# Shaping a minibinder for a BetI-type repressor domain

A helical tryptophan, followed closely by leucines and charged residues, is the landmark of this site. The target is a BetI-type transcriptional repressor C-terminal domain-containing protein from Kitasatospora, and the binder is a 94-residue minibinder. All structures and binding effects here are computed, and none has been tested experimentally.

Target sequence: MDHMRSWYRRRDTTLGSWLSLRTELWLYGLRDPELLPMLADRERRSRAALTQALEQGFAARSVAPPAPVEFLALVVHALGDGLSIQRVISPEDSDIDTVANAVELLMRSWSALARNPGPTDEAPRPSPGRPTAEGRTPPTEKPEKNP

Starting binder: MSKLELAYRFMQRIKKYLENFDDPISKKILKKVRKILRLIKKALEDDDGDDEDEEELEEAISDLYKFLLDNGSDPDDDFIILVVEFLYKKVFRR

Predicted starting complex, target first:
């Protein structure tokens, strides 16, 4: 979260230029069947970093994620894009911290949901065994040891 | 617009974007982008199809790509990587 806030603060005055560049490249990719898979792959790689950050955030809060973390990363990624567009189009409706604050709100909400899951018991026939209910975080993928 | 002219246009806009930042990694990326721009401009102005010029351009793009993969983890770096991959696919068949 601090990295996201710092990134948006450093880029606030250039955000329109960045979005313009990205949107133009997206238009070329949407119109070219050879480029669209490359766009999708690059977007998945960008979301992988968000996935790792979200996994660490839930672990730091000692809660299991309330949904698959790859999906939560997709939501965060899409929210960042949408709020950035709104920041440029309607700057009076947001501030430099809007994306980071929205993501913090989501993390708090998702953590609260994880702490208070819906009703769960073993009476139902489909048999949710509580003993294996999410065990203690099976070993997850290791972070890359990149430079 | 030719593929090389498209590449020139995107690389120019990336240069202008990076000129807003002065951290060491952004400066190194900007230097490599400037070299690529000189090589693309040379290729656009001199229509000989010289194999040495194409090799030099491809090497400069590969150098930027490797630098980004080794050092970049910023969303700006991801966008530049995508542009480089586009250049490989559409210009050099990589």
């Amino acid at each position: 979260m601090d990295h996201m806030r710092s990134w948006y603060r450093r880029r606030d005055t250039t955000l329109g230029s960045w979005l313009s560049l990205r949107t133009e490249l997206w238009l070329y990719g949407l119109r070219d069947p050879e480029l669209l898979p490359m766009l999708a792959d690059r977007e998945r790689r960008s979301r992988a970093a968000l996935t790792q950050a979200l996994e660490q955030g839930f672990a730091a809060r000692s809660v299991a994620p309330p949904a698959p973390v790859e999906f939560l990363a997709l939501v965060v990624h899409a929210l960042g894009d949408g709020l950035s567009i709104q920041r440029v189009i309607s700057p009076e409706d947001s501030d430099i911290d809007t994306v980071a604050n929205a993501v913090e709100l989501l993390m708090r909400s998702w953590s609260a949901l994880a702490r208070n899951p819906g009703p769960t018991d073993e009476a139902p026939r489909p048999s949710p065994g509580r003993p294996t209910a999410e065990g203690r975080t099976p070993p997850t993928e290791k972070p890359e040891k990149n430079p | 617009m030719s593929k090389l002219e498209l590449a020139y246009r995107f690389m120019q806009r990336i240069k202008k974007y990076l000129e807003n930042f002065d951290d060491p990694i952004s400066k190194k990326i900007l230097k490599k982008v400037r070299k690529i721009l000189r090589l693309i401009k040379k290729a656009l102005e001199d229509d000989d199809g010289d194999d040495e010029d194409e090799e030099e351009l491809e090497e400069a793009i590969s150098d930027l790509y490797k630098f980004l993969l080794d050092n970049g983890s910023d969303p700006d770096d991801d966008f530049i990587i995508l542009v480089v991959e586009f250049l490989y696919k559409k210009v050099f068949r990589r």

Each round mutates the reference, the best binder so far.

## Helix 1 and the following loop

Q: Round 1 makes Phe21Ala, at a loop residue resting on target Arg11. Does recognition improve?

A: No, predicted recognition worsens. Alanine only grazes Arg11. Binder Tyr17 now packs there but apparently cannot replace the lost ring.

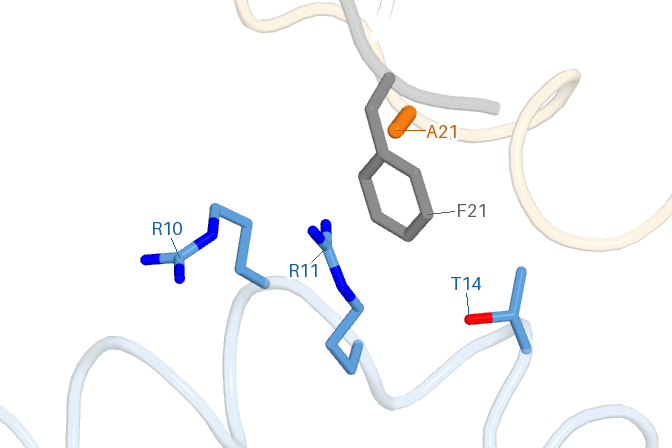
Phe21Ala near target Arg10, Arg11 and Thr14, with the old side chain gray, the new one orange and target residues blue. Here and below, any dashes link polar atoms that lie close in one sampled model; some don't hold up in repeat predictions, and the text doesn't count them.

Q: Binder Arg13 hydrogen-bonds to target Ser20, packs on Leu21 and forms a salt bridge with Glu24. Is round 2's Arg13His worth keeping?

A: Not especially; predicted binding barely changes. Histidine retains the Ser20 and Leu21 contacts, suggesting that the lost salt bridge is dispensable.

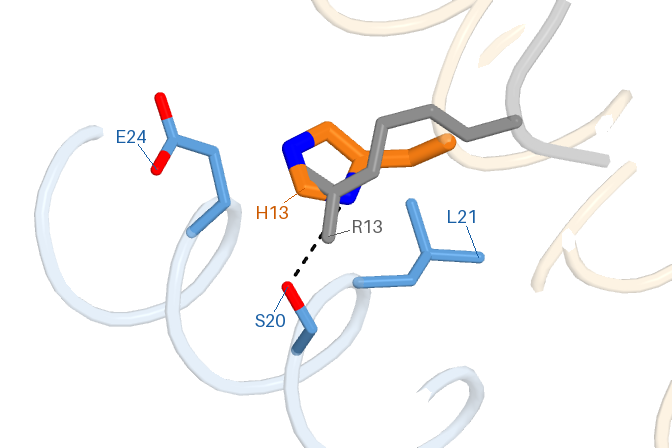
Arg13His beside target Ser20, Leu21 and Glu24.

## Across helices 1 and 4

Q: Binder Phe86, in helix 4, leans on target Leu35. Does Phe86Val undermine the reference in round 3?

A: No, it keeps pace in the model. Valine still reaches Leu35, so a small hydrophobic group seems enough for that contact.

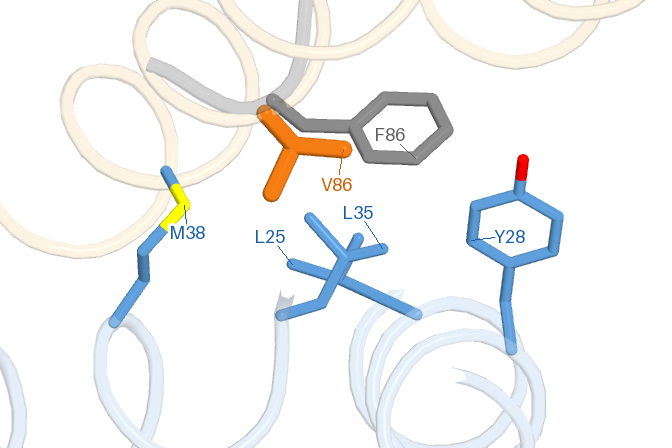
Phe86Val with target Leu25, Tyr28, Leu35 and Met38.

Q: Round 4 tries Ile81Leu/Phe86Ile, where the old residues touch target Arg42 and Leu35, respectively. Does this do anything to binding?

A: Not really; it is predicted to be neutral. Both contacts survive these hydrophobic swaps, and binder Ile86 also reaches target Met38.

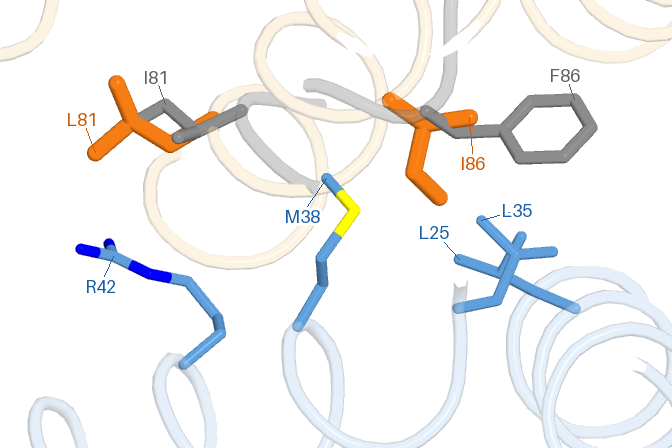
Ile81Leu/Phe86Ile with target Leu25, Leu35, Met38 and Arg42.

Q: Binder Tyr17, in helix 1, hydrogen-bonds to target Arg11 and covers Thr14 and Trp18. Does round 5's Tyr17Gly improve recognition?

A: No; computed recognition is about the same. The glycine backbone hydrogen-bonds to target Trp18, while binder Leu18, Asp76 and Ile80 pack against that ring, perhaps compensating.

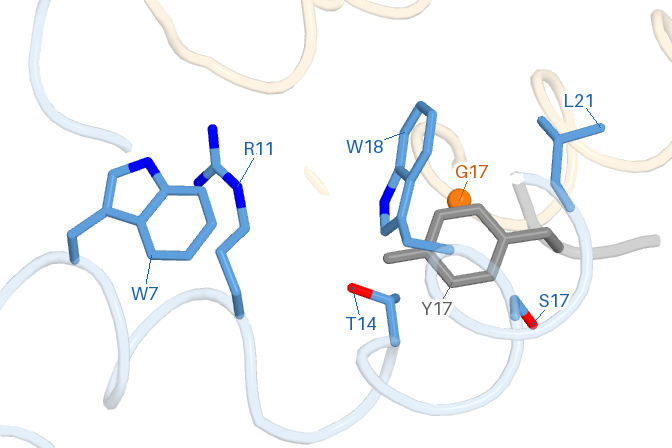
Tyr17Gly near target Arg11, Thr14, Ser17 and Trp18.

Q: Binder Asp78, in helix 4, hydrogen-bonds to target Ser46. Would Asp78Phe be worth adopting in round 6?

A: Not especially; modelled binding hardly moves. The ring merely brushes target Arg42, Ser46 and Ala49, so the lost bond probably contributed little.

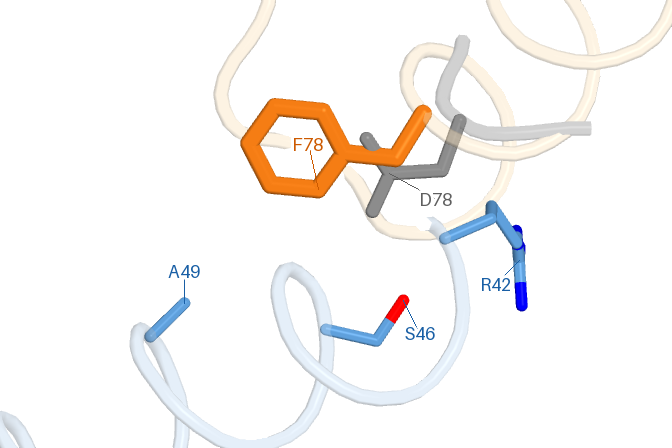
Asp78Phe with target Arg42, Ser46 and Ala49.

Q: Round 7's Arg9Asp/Phe86Tyr replaces a helix 1 salt bridge to target Glu24 and the ring on target Leu35. Does it undermine the reference?

A: No, it is predicted to hold level. Binder Asp9 puts a like charge near Glu24, while Tyr86 contacts target Leu35 and Met38 and hydrogen-bonds to Asp32. These effects may cancel.

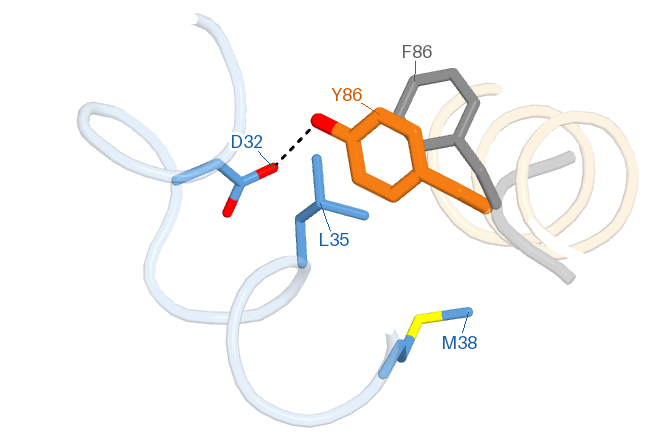
Phe86Tyr with target Asp32, Leu35 and Met38.

Q: Round 8's Arg13Leu/Phe86Trp alters the residues facing target Ser20, Leu21 and Glu24, and target Leu35, respectively. Does binding respond?

A: Yes, predicted binding strengthens, and this becomes the reference. Binder Leu13 packs on the same target residues as arginine contacted. Trp86 spans target Leu25, Tyr28, Leu35 and Met38 and hydrogen-bonds to Asp32. Broader nonpolar coverage is a plausible cause, though neither mutation is tested alone.

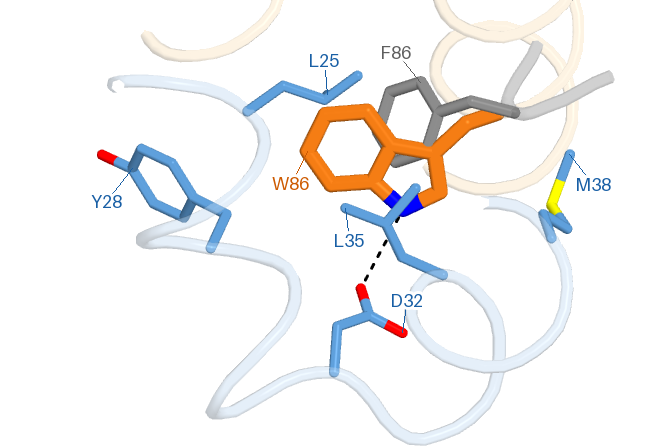
Phe86Trp among target Leu25, Tyr28, Asp32, Leu35 and Met38.

## Around target Leu21 and Leu25

Q: Binder Phe10, in helix 1, lies against target Leu21, Glu24, Leu25 and Tyr28. Does round 9's Phe10Arg improve recognition?

A: No, predicted recognition is far worse. The model finds no reliable placement for the binder, so new contacts are unknown. This largely hydrophobic patch probably tolerates polar groups poorly.

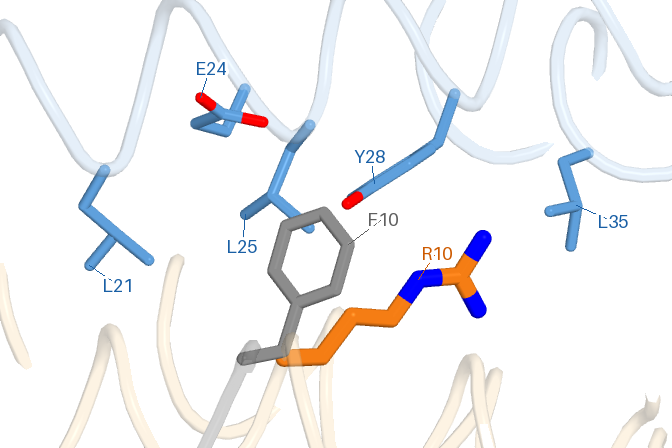
Phe10Arg with target Leu21, Glu24, Leu25 and Tyr28.

Q: Binder Phe79, in helix 4, contacts target Trp18, Leu21, Arg22 and Leu25. Is round 10's Phe79Thr worth keeping?

A: Yes, computed binding improves, and the reference takes it on. Threonine touches only Trp18, while binder Leu82 regains target Leu25. A smaller side chain may let the helix settle better.

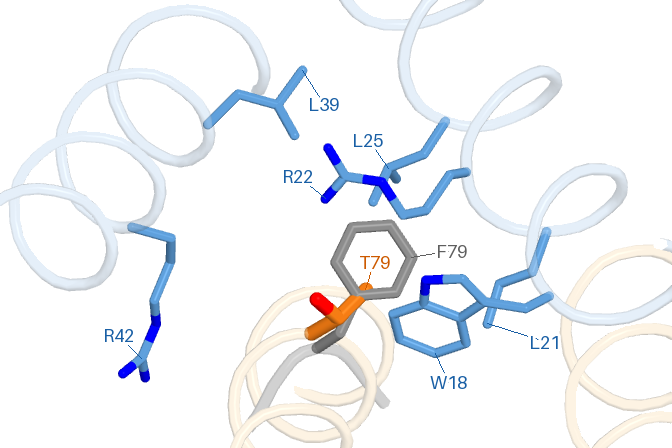
Phe79Thr near target Trp18, Leu21, Arg22 and Leu25.

Q: Binder Leu13 packs on target Ser20, Leu21 and Glu24. Does Leu13Phe undermine the reference in round 11?

A: Yes, the prediction is worse. Phenylalanine touches the same residues, so the contacts do not explain the decline.

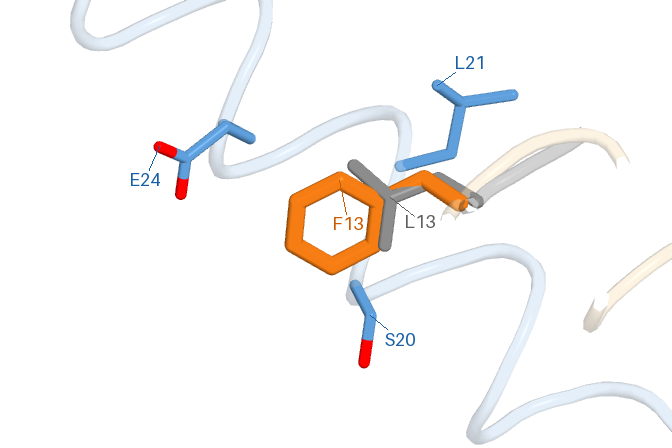
Leu13Phe beside target Ser20, Leu21 and Glu24.

Q: Round 12's Phe10Gln/Thr79Glu replaces the ring on the target's Leu25 patch and the threonine on its Trp18. Does binding change?

A: Yes, predicted binding weakens greatly. Binder Glu79 keeps Trp18 and forms a salt bridge with target Arg22, but Gln10 scarcely reaches Leu21, Glu24 or Leu25. Given round 9, losing Phe10 is the likelier cause, although the effects are not separated.

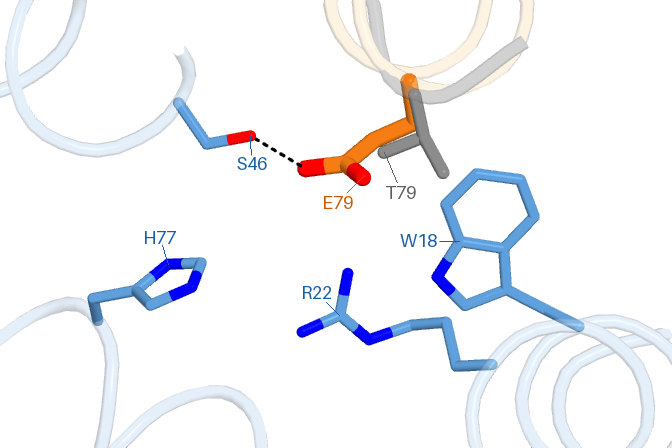
Thr79Glu near target Trp18, Arg22 and Ser46, with the old binder laid onto the new pose.

## The loop before helix 4 and the flanking helices

Q: Round 13 makes Ser2Thr/Asp76Arg/Asp78Gln. Binder Ser2 has no steady contact, loop residue Asp76 pairs with target Arg11 and touches Trp18, and Asp78 grazes target Arg42. Does recognition improve?

A: Yes, predicted recognition improves, and all three mutations enter the reference. Binder Arg76 packs on target His3 and Leu50, with a backbone hydrogen bond to Ser46. Gln78 hydrogen-bonds to target Arg42 and lies along Arg45 and Ser46. Binder Thr79 shifts to target Leu21 and Arg22, and Thr2 stays clear. The longer side chains may engage this edge better, but individual credit is unknown.

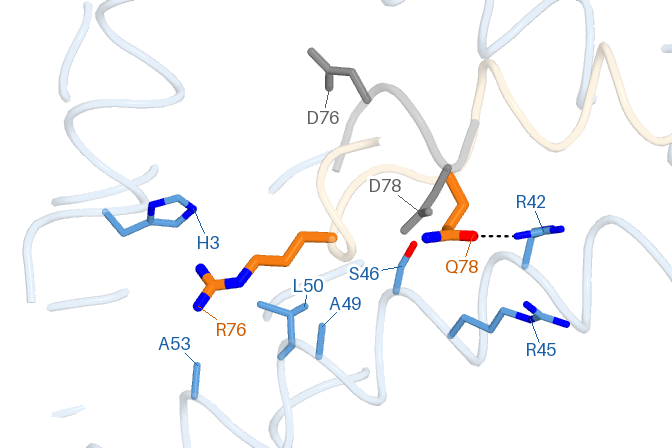
Asp76Arg/Asp78Gln near target His3, Arg42, Arg45, Ser46 and Leu50, with the old binder laid onto the new pose.

Q: Binder Asp74 hydrogen-bonds to target Trp7, while Lys89 in helix 4 has no steady partner. Is round 14's Asp74Thr/Lys89Ile worth adopting?

A: No, modelled binding declines. Binder Thr74 loses Trp7, and Ile89 only skims target Glu34. Binder Tyr17 and Phe21 also lose their links to target Arg11, suggesting that this end of the interface shifts.

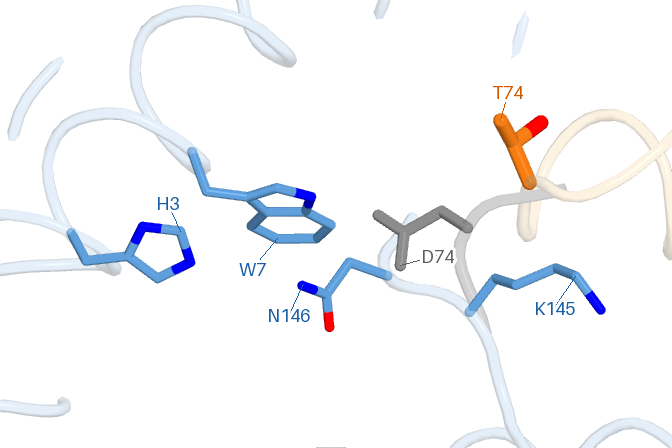
Asp74Thr near target His3 and Trp7.

Q: Round 15 tries Leu4Lys/Asp74Thr/Val83Ile. Binder Leu4 lacks a steady contact, Asp74 bonds to target Trp7, and Val83 in helix 4 touches target Leu25. Does this undermine the reference?

A: Yes, it is predicted to. Binder Lys4 stays clear and Ile83 adds target Leu21, but the same Trp7 and Arg11 contacts vanish. The shared Asp74Thr is the likely cause, though it is never isolated.

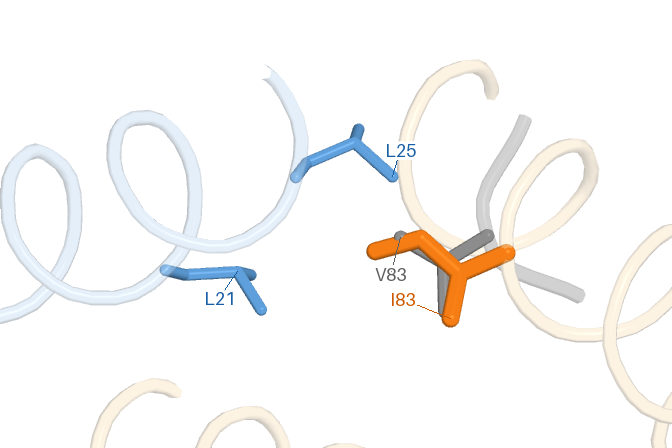
Val83Ile against target Leu21 and Leu25.

Q: Binder Tyr8, in helix 1, makes no lasting target contact. Does round 16's Tyr8Leu do anything to binding?

A: Not really; the prediction is neutral. Leucine makes none either, as expected for a position outside the interface.

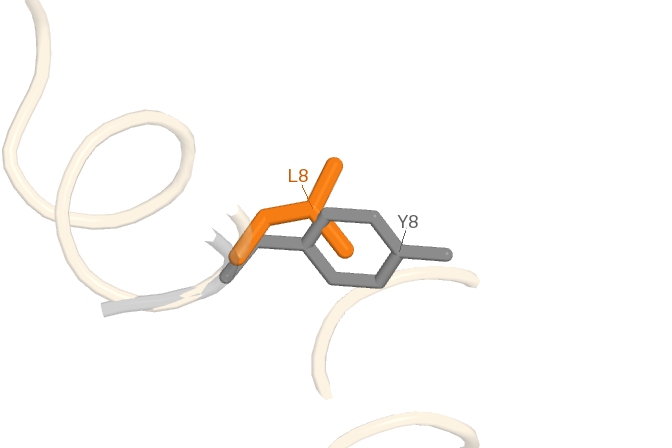
Tyr8Leu, with no target residue close enough to draw.

Q: Binder Leu13 covers target Ser20, Leu21 and Glu24, while Glu85 in helix 4 touches target Met38 and forms a salt bridge with Arg42. Does round 17's Leu13Ile/Glu85Phe improve recognition?

A: No, computed recognition worsens sharply. Binder Ile13 loses Ser20, and Phe85 keeps Met38 but cannot form the salt bridge. Binder Arg76 also moves near the like charge of target Arg11. Either mutation could be responsible.

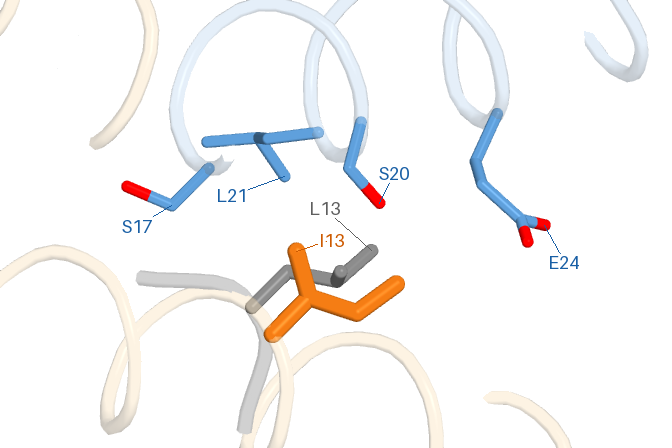
Leu13Ile near target Ser17, Ser20, Leu21 and Glu24.

## What this target wants

The best design comes from round 13 and carries Ser2Thr/Arg13Leu/Asp76Arg/Asp78Gln/Phe79Thr/Phe86Trp. It is predicted to bind far better than the starting binder, with a confidently modelled interface.

Final binder: MTKLELAYRFMQLIKKYLENFDDPISKKILKKVRKILRLIKKALEDDDGDDEDEEELEEAISDLYKFLLDNGSDPRDQTIILVVEWLYKKVFRR

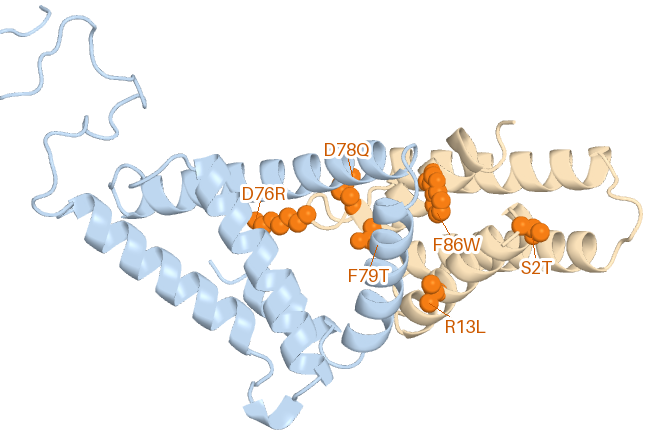
The final complex, with the target pale blue, the binder pale orange and side chains that differ from the start as orange spheres.

The predictions favor a hydrophobic center, with binder Phe10, Leu13, Leu82 and Trp86 covering the target's surface from Leu21 to Leu39. They prefer small threonine to phenylalanine at binder position 79, and a ring at position 21 against target Arg11.

Around the rim, they favor polar partners on the binder: Asp74 for target Trp7, Arg76 toward His3 and Ser46, and Gln78 and Glu85 for Arg42. Support for these, and for Trp86, comes from combined mutations.

The models argue most strongly against polar or charged replacements for binder Phe10. They also disfavor alanine at 21 and phenylalanine at 13, and suggest caution over losing Asp74 or Glu85 or placing isoleucine at 13.